# Fitting a helical minibinder to an ESAT-6-like protein

The starting design is a 92-residue minibinder that lays its two helices along the helices of its target, an ESAT-6-like protein from Micromonosporaceae.

Target sequence: MDIRYDFAALNNAADNCGTAAKNMTQELDGLKTGIQPLVATWEGDAQTAYLTRQAEWESAANDLKDLLNRIEKALREAALRMQAREAANRSKFE

Starting design: DDDDDEEEIIEEILELAEEAREKYEEFTESRREAREEAKEAAEESDDSESPEKVIRKRLAYELLSAYVDREDRIMSRILRNIFSNIRRLRSS

Predicted structure:
């Protein structure tokens, strides 16, 4: 008997990707809020350099979040196609 | 046909997962480099600064380091689980 993907497992993986994207956003927001008072005590060039890097990190993190959401959607599409094919195959047994 | 379409979707998922892994590694390395730069800057403050200001800079580095370490650990665990699950789709 061949091992095959099932749509429940694909949907569970999609749920995990969506949860990861949400957790990433929440953790980054928490970090930004928590560190702001400390960064405000830094002077001049050091503060500016950190804020520039922070903006780059936020951009990269948003790219990663978008990739996880795209993976989530592709997993759900695969699950739907597998479900539709099983329904079509059942009609062939008549 | 339908098998080919499903396999194309799985390949797309694997490619997206690899792209996400590479983006995460770039992100983590950039944060590690910035953390080391901040550590060196905090350790180089010296005679021209008050002892209170030196202490505050070291505490700021420790807090920043703790935030970065916590985030990296959580994200690494989550992403590793996701990548492992996705790779299993191909081996099934």
């Amino acid at each position: 008997m061949d091992i095959r993907y099932d749509f429940a497992a694909l949907n569970n993986a999609a749920d995990n990707c969506g949860t990861a994207a949400k957790n990433m956003t929440q953790e980054l927001d928490g970090l930004k809020t928590g560190i702001q008072p400390l960064v405000a005590t830094w002077e001049g060039d050091a503060q500016t350099a950190y804020l520039t890097r922070q903006a780059e990190w936020e951009s990269a993190a948003n790219d990663l979040k978008d990739l996880l959401n795209r993976i989530e959607k592709a997993l759900r599409e695969a699950a739907l196609r597998m479900q539709a094919r099983e329904a079509a195959n059942r009609s062939k047994f008549e | 046909d339908d098998d080919d379409d499903e396999e194309e979707i799985i390949e797309e998922i694997l490619e997206l997962a690899e792209e996400a892994r590479e983006k995460y590694e770039e992100f983590t390395e950039s944060r590690r480099e910035a953390r080391e730069e901040a550590k060196e800057a905090a350790e180089e403050s010296d005679d021209s600064e008050s002892p209170e200001k030196v202490i505050r800079k070291r505490l700021a580095y420790e807090l920043l380091s703790a935030y970065v370490d916590r985030e990296d650990r959580i994200m690494s665990r989550i992403l590793r689980n996701i990548f492992s699950n996705i790779r299993r789709l191909r081996s099934s």

The binder's first helix runs from salt bridges with target Arg81 and Arg85, past target Leu75, Ile71 and Leu67, to target Trp57. The second returns along target Ile35, Met24 and Leu10. All structures and outcomes here are computed rather than measured, so read every effect on binding as a prediction.

Each mutant is built on, and compared with, the baseline: the best design so far. Residues belong to the binder unless marked as the target's.

## Mutant 1: L64A/L79Q

What happens when two leucines of the second helix become alanine and glutamine?

Result: Predicted binding is reduced, and the starting design remains the baseline. Binder Leu64 rests against target Ile35, a contact alanine loses. Leu79 only grazes target Leu64 and Leu68, and glutamine finds no lasting partner. Lost hydrophobic surface is a likely cause, though either substitution could be responsible.

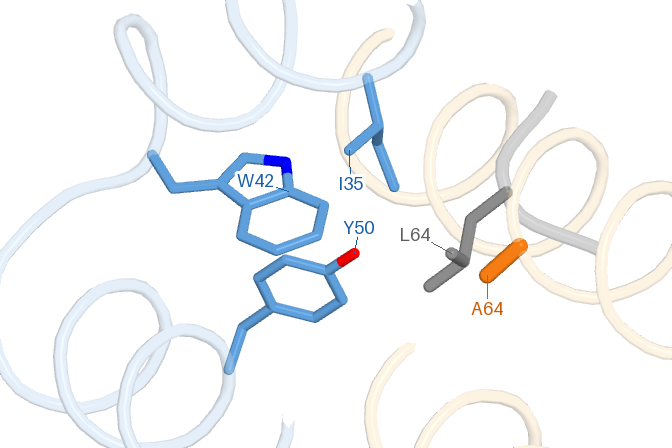
L64A beside target Ile35, Trp42 and Tyr50, with the old side chain in gray, the new one in orange and target residues in blue. These views use one predicted model apiece and draw its polar contacts as dashes; only those that persist from model to model count as bonds in the text.

## Mutant 2: M75A

How does the complex respond to alanine at Met75, in the second helix?

Result: The modelled interface deteriorates, so methionine stays. Its long, flexible side chain reaches target Met24, whereas alanine holds no steady contact and probably leaves a gap between the helices.

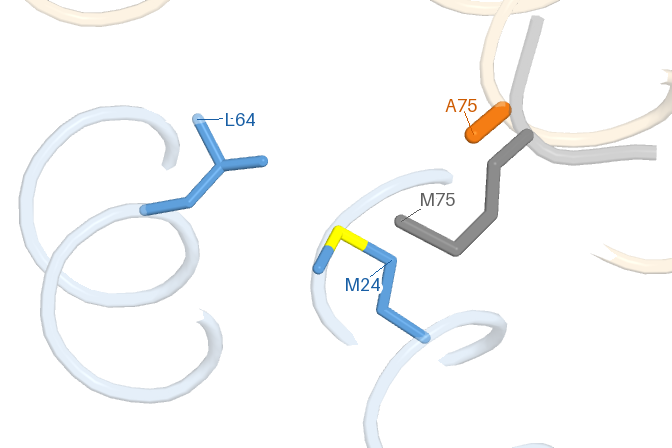
M75A with target Met24 and Leu64.

## Mutant 3: D3L/L89V

What follows from placing leucine at position 3 and valine at 89, near opposite ends of the chain?

Result: The pair is expected to reduce affinity and is dropped. Uncharged leucine cannot keep Asp3's salt bridge to target Arg85. Val89 still meets target Leu10 but loses Leu89's packing and backbone hydrogen bond with target Tyr5. Either loss may matter.

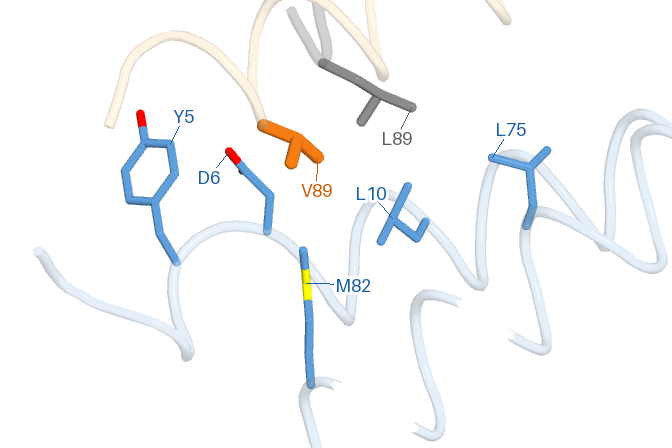
L89V among target Tyr5, Asp6, Leu10 and Met82.

## Mutant 4: I13Q/A34G

How does the first helix fare with glutamine at 13 and glycine at 34?

Result: Predicted binding is sharply reduced, and neither substitution is kept. In the baseline, Ile13 sits against target Ala74 and Leu75, and Ala34 against target Arg53 and Trp57. The mutant cannot be placed reliably on the target. A polar amide in a hydrophobic patch and a helix-loosening glycine are both plausible causes.

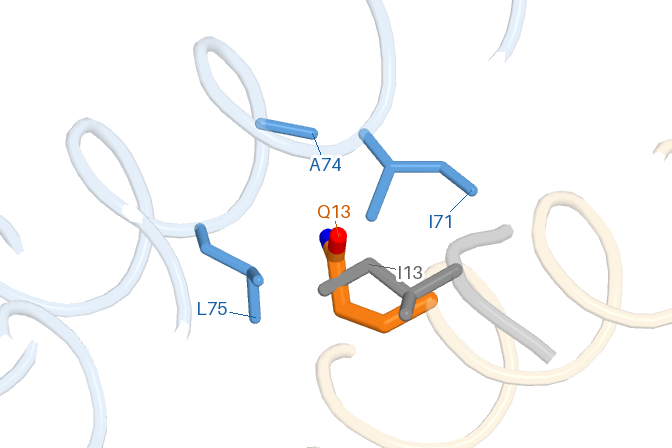
I13Q with target Ile71, Ala74 and Leu75.

## Mutant 5: L16V/I78M

What comes of one hydrophobic swap on each helix, valine at 16 and methionine at 78?

Result: The combination is predicted to destabilize the complex, and the baseline stands. Val16 keeps leucine's partners, target Arg70 and Ile71, while Met78 retains target Ala20 and adds target Met24. These local contacts do not explain the decline, although farther away Asp3 loses its salt bridge.

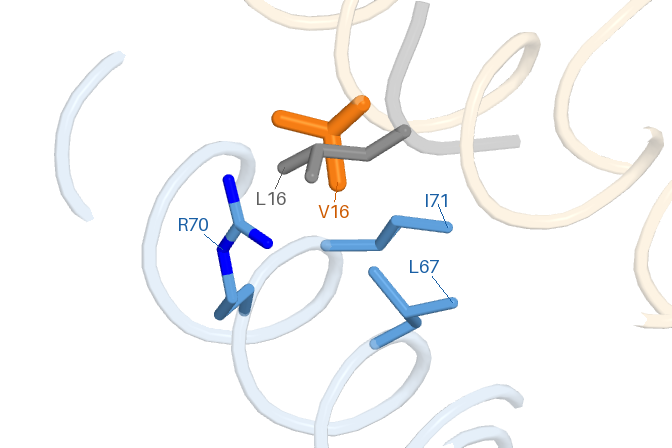
L16V beside target Leu67, Arg70 and Ile71.

## Mutant 6: I9Y/E71K

What if Ile9 in the first helix becomes aromatic and Glu71 in the second reverses its charge?

Result: The modelled interface deteriorates, and both substitutions are discarded. Tyr9 keeps isoleucine's contacts with target Glu77, Ala78 and Arg81 but loses target Ala74. Lys71 gives up glutamate's packing against target Leu28. The two effects cannot be separated here.

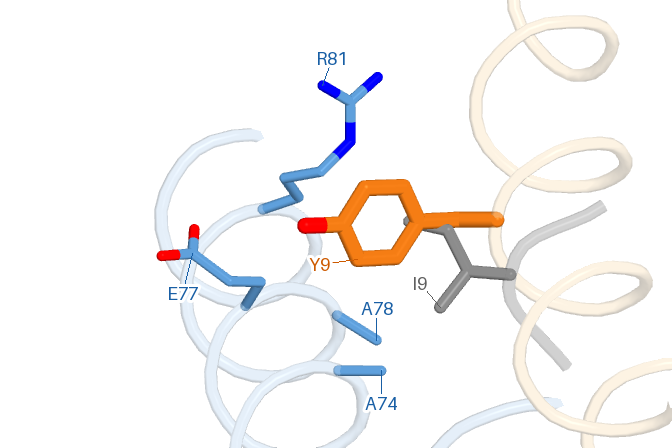
I9Y with target Ala74, Glu77, Ala78 and Arg81.

## Mutant 7: L16V

What does valine at position 16 do alone?

Result: It is expected to reduce affinity, so Leu16 stays. Valine still touches target Arg70 and Ile71 and even adds target Leu67, but Ser30 loses its hydrogen bond to target Trp57 and Leu63 leaves target Leu38. Being shorter and less suited to helices, valine may subtly change how the binder sits.

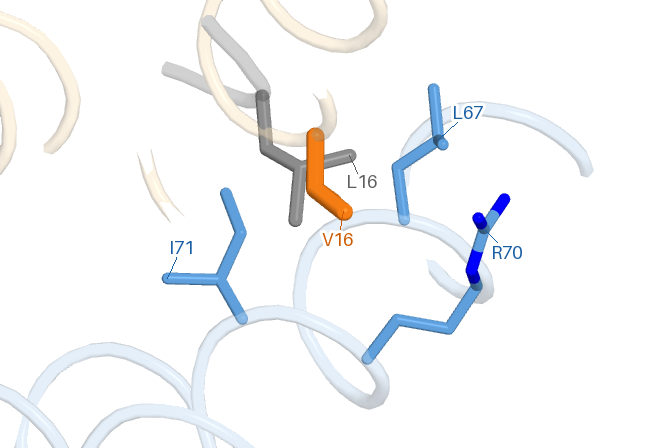
The single substitution L16V with target Leu67, Arg70 and Ile71.

## Mutant 8: S92R

Does it matter if the terminal serine becomes arginine?

Result: Predicted binding is reduced, and serine is retained. Ser92 brushes target Ile3, and arginine makes similarly faint contact with target Met1 and Asp2. Nearby, Leu89 stops packing against target Tyr5, suggesting that the larger residue disturbs this end of the interface.

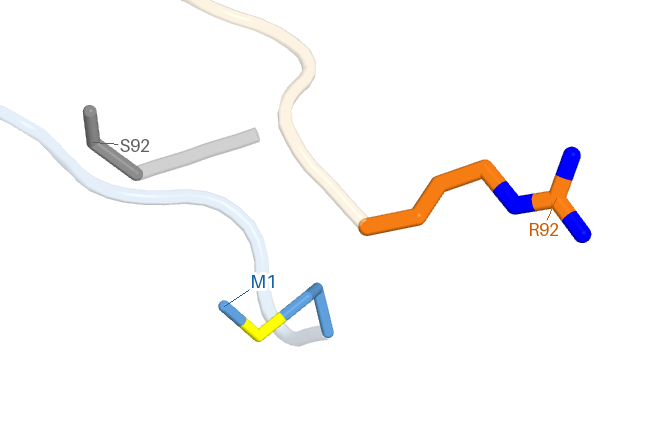
S92R near target Met1, with the old binder laid onto the new pose.

## Mutant 9: S91N

And what about asparagine at the neighboring loop position?

Result: This substitution is predicted to destabilize the complex and is set aside. Neither Ser91 nor Asn91 steadily touches the target, and packing is gained elsewhere, so the contacts offer no explanation.

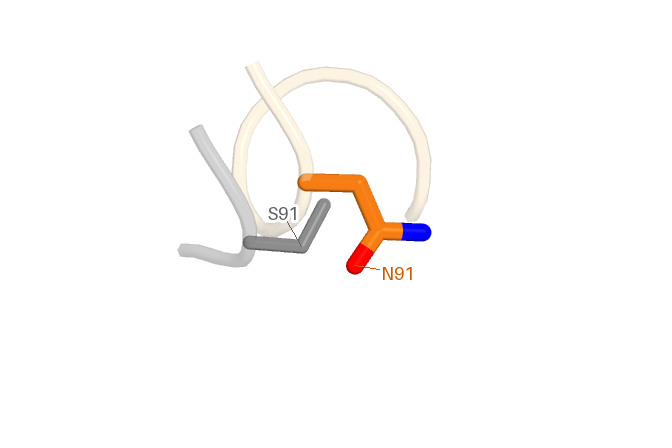
S91N, with no target residue close enough to draw.

## Mutant 10: D1S/Y24L

What happens with serine at the binder's first position and leucine replacing Tyr24, midway along the first helix?

Result: Predicted binding is greatly improved, and this mutant becomes the baseline. Position 1 has no lasting contact before or after. Tyr24 presses against target Leu64, which leucine only skims, and the binder shifts. Phe27 now meets target Leu64, and Lys57 and Tyr61 reach target Trp42, while some older contacts, including Ser30's hydrogen bond, disappear. Removing the bulky ring may let the helices settle better, although Y24L is not tested alone.

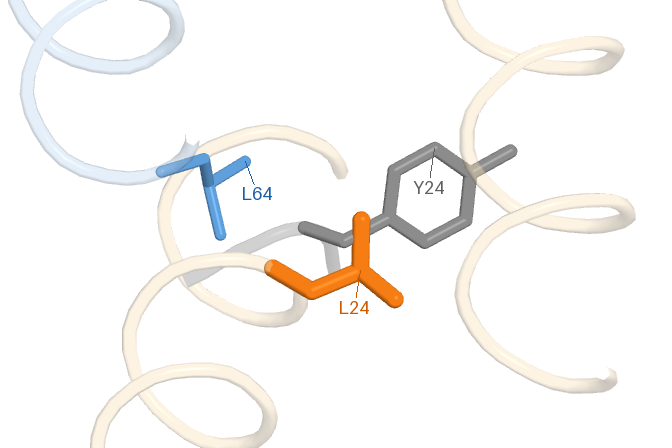
Y24L beside target Leu64.

## Mutant 11: L24K/I78L

How does this baseline take lysine at 24 and leucine at 78?

Result: The modelled interface deteriorates, so Leu24 and Ile78 remain. Lysine loses the light touch on target Leu64, and position 78 moves from target Asn16 to target Ala20. The pose shifts again, separating Lys57 and Tyr61 from target Trp42. A charge may be unwelcome beside the target's leucine, but I78L could also contribute.

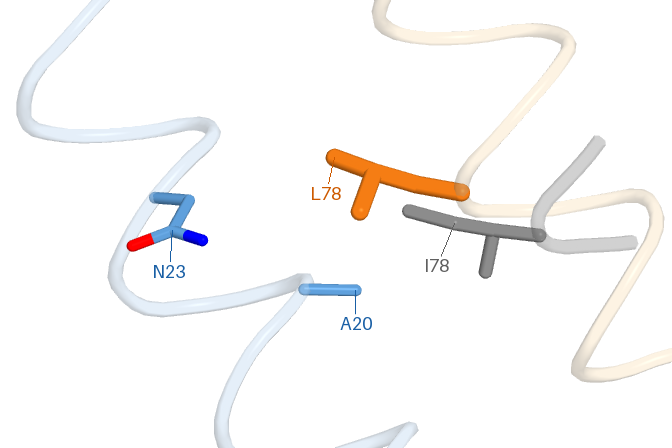
I78L with target Ala20 and Asn23, the old binder overlaid on the new pose.

## Mutant 12: D2N

What is the effect of neutralizing Asp2, at the start of the first helix?

Result: The substitution is expected to reduce affinity and is not kept. Neither residue has a steady target partner, though Leu89 loses contact with target Asp6. Negative charge often stabilizes a helix's amino end, a possible reason that the contacts cannot confirm.

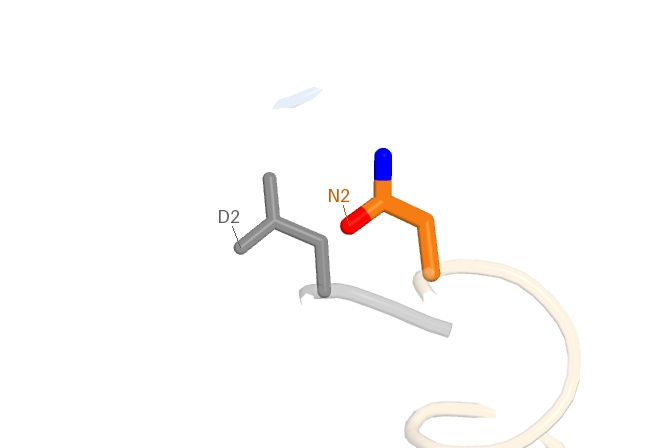
D2N, with no target residue within drawing range.

## Mutant 13: I13L

What changes when Ile13 gives way to its isomer, leucine?

Result: The modelled interface deteriorates severely, and isoleucine stays. Both side chains lie against target Ala74 and Leu75, yet Ile82 trades target Leu75 for target Cys17, and distant Tyr61 loses target Trp42. This site appears to depend on side-chain shape as well as hydrophobicity.

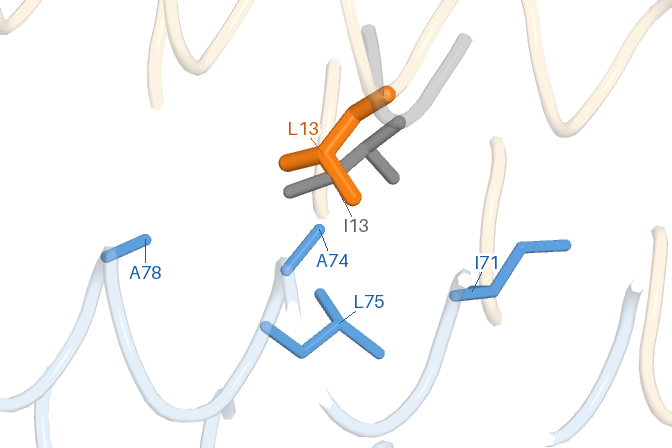
I13L among target Ile71, Ala74, Leu75 and Ala78.

## Mutant 14: Y61L

How does a tyrosine-to-leucine swap play out at position 61, in the second helix?

Result: It is predicted to destabilize the complex strongly, so Tyr61 is retained. Tyrosine spans target Trp42 and Tyr50, while leucine reaches only the tryptophan. A broad ring probably covers this aromatic patch better. Ile78 and Ile82 also lose target Asn16 and Leu75, respectively.

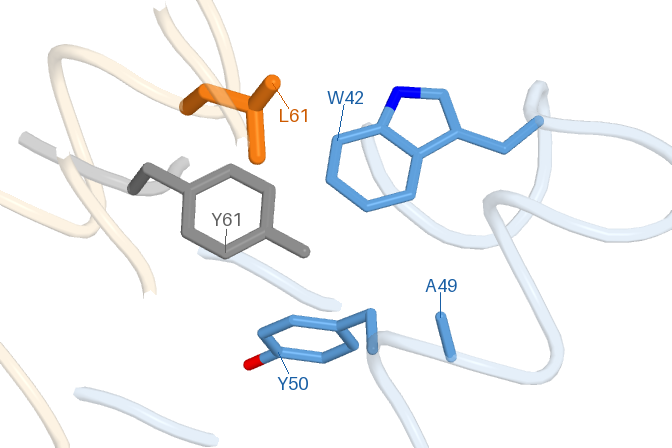
Y61L with target Trp42, Ala49 and Tyr50.

## Mutant 15: E71V/L89Y

What do valine at 71 and tyrosine at 89 bring to the second helix?

Result: Predicted binding is essentially unchanged, and the baseline holds. Valine removes a negative charge near target Glu27 but loosens contact with target Met24. Tyr89 keeps target Met82 while losing target Asp6 and Leu10. Relief of repulsion may offset the lost packing.

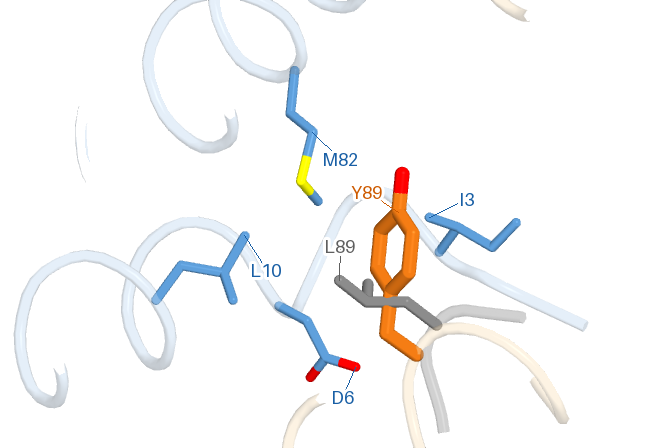
L89Y with target Ile3, Asp6, Leu10 and Met82.

## Mutant 16: R31Y

What happens when Arg31, in the first helix, becomes tyrosine?

Result: The substitution is expected to enhance affinity and is carried forward. Arginine only grazes target Trp57, whereas tyrosine nestles against target Trp57 and Leu31. Nearby, Phe27 exchanges target Ala60 and Leu64 for target Leu28. An uncharged ring seems to suit this hydrophobic spot between the target's helices, even though Glu37 loses its salt bridge to target Arg53.

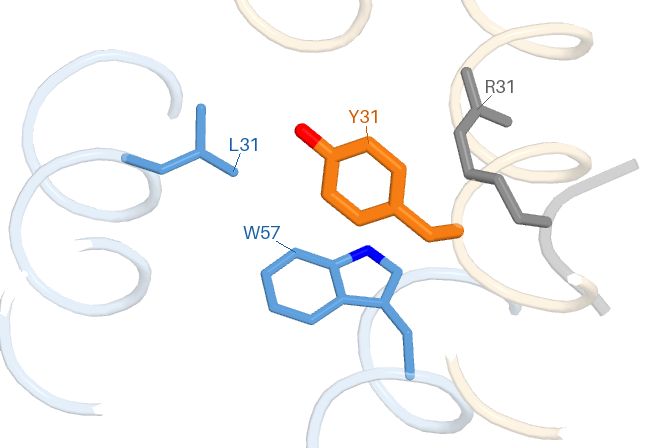
R31Y beside target Leu31 and Trp57.

## The final design

The best design overall is D1S/Y24L/R31Y, with a confidently modelled interface and predicted binding greatly improved over the start.

Final sequence: SDDDDEEEIIEEILELAEEAREKLEEFTESYREAREEAKEAAEESDDSESPEKVIRKRLAYELLSAYVDREDRIMSRILRNIFSNIRRLRSS

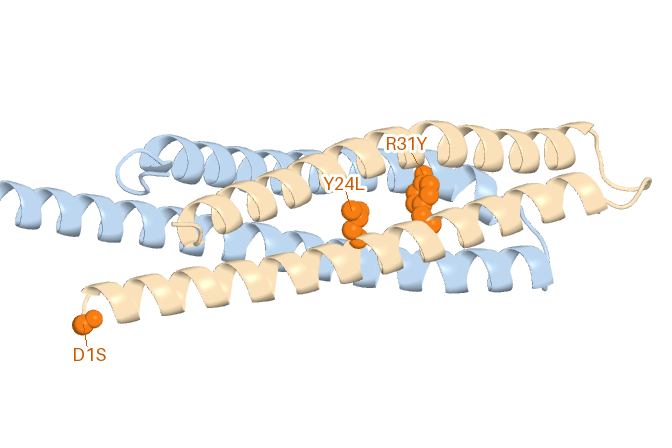
The whole final complex, with the target pale blue, the binder pale orange and side chains that differ from the start as orange spheres.

## What this target wants from a binder

The predictions favor a closely fitted hydrophobic stripe on the binder's first helix: Ile13 against target Ala74 and Leu75, Leu16 against target Ile71, and probably a medium-sized nonpolar residue at 24, beside target Leu64. On the second helix, they favor the long Met75 against target Met24. Leucines at 64 and 89 also appear useful, though that evidence comes from paired substitutions.

Aromatic side chains are favored beside the target's own rings, with Phe27 and Tyr31 at target Trp57. Tyrosine is also strongly preferred to leucine at 61, near target Trp42 and Tyr50, although it is not among the final model's contacts. There, Ala38, Ala41, Lys57 and Ala60 surround target Trp42. Complementary charges border the interface, with Asp5, Glu6, Lys23, Glu33 and Lys53 pairing with target Arg81, Arg85, Asp63, Arg53 and Glu43, respectively.

The predictions argue against shortening Leu16 or Met75, changing the branching at Ile13 and, less certainly, putting polar residues in the hydrophobic stripe or glycine in the helix. Even the chain ends call for care, since substitutions at 2, 91 and 92 each reduce predicted binding despite little or no contact with the target.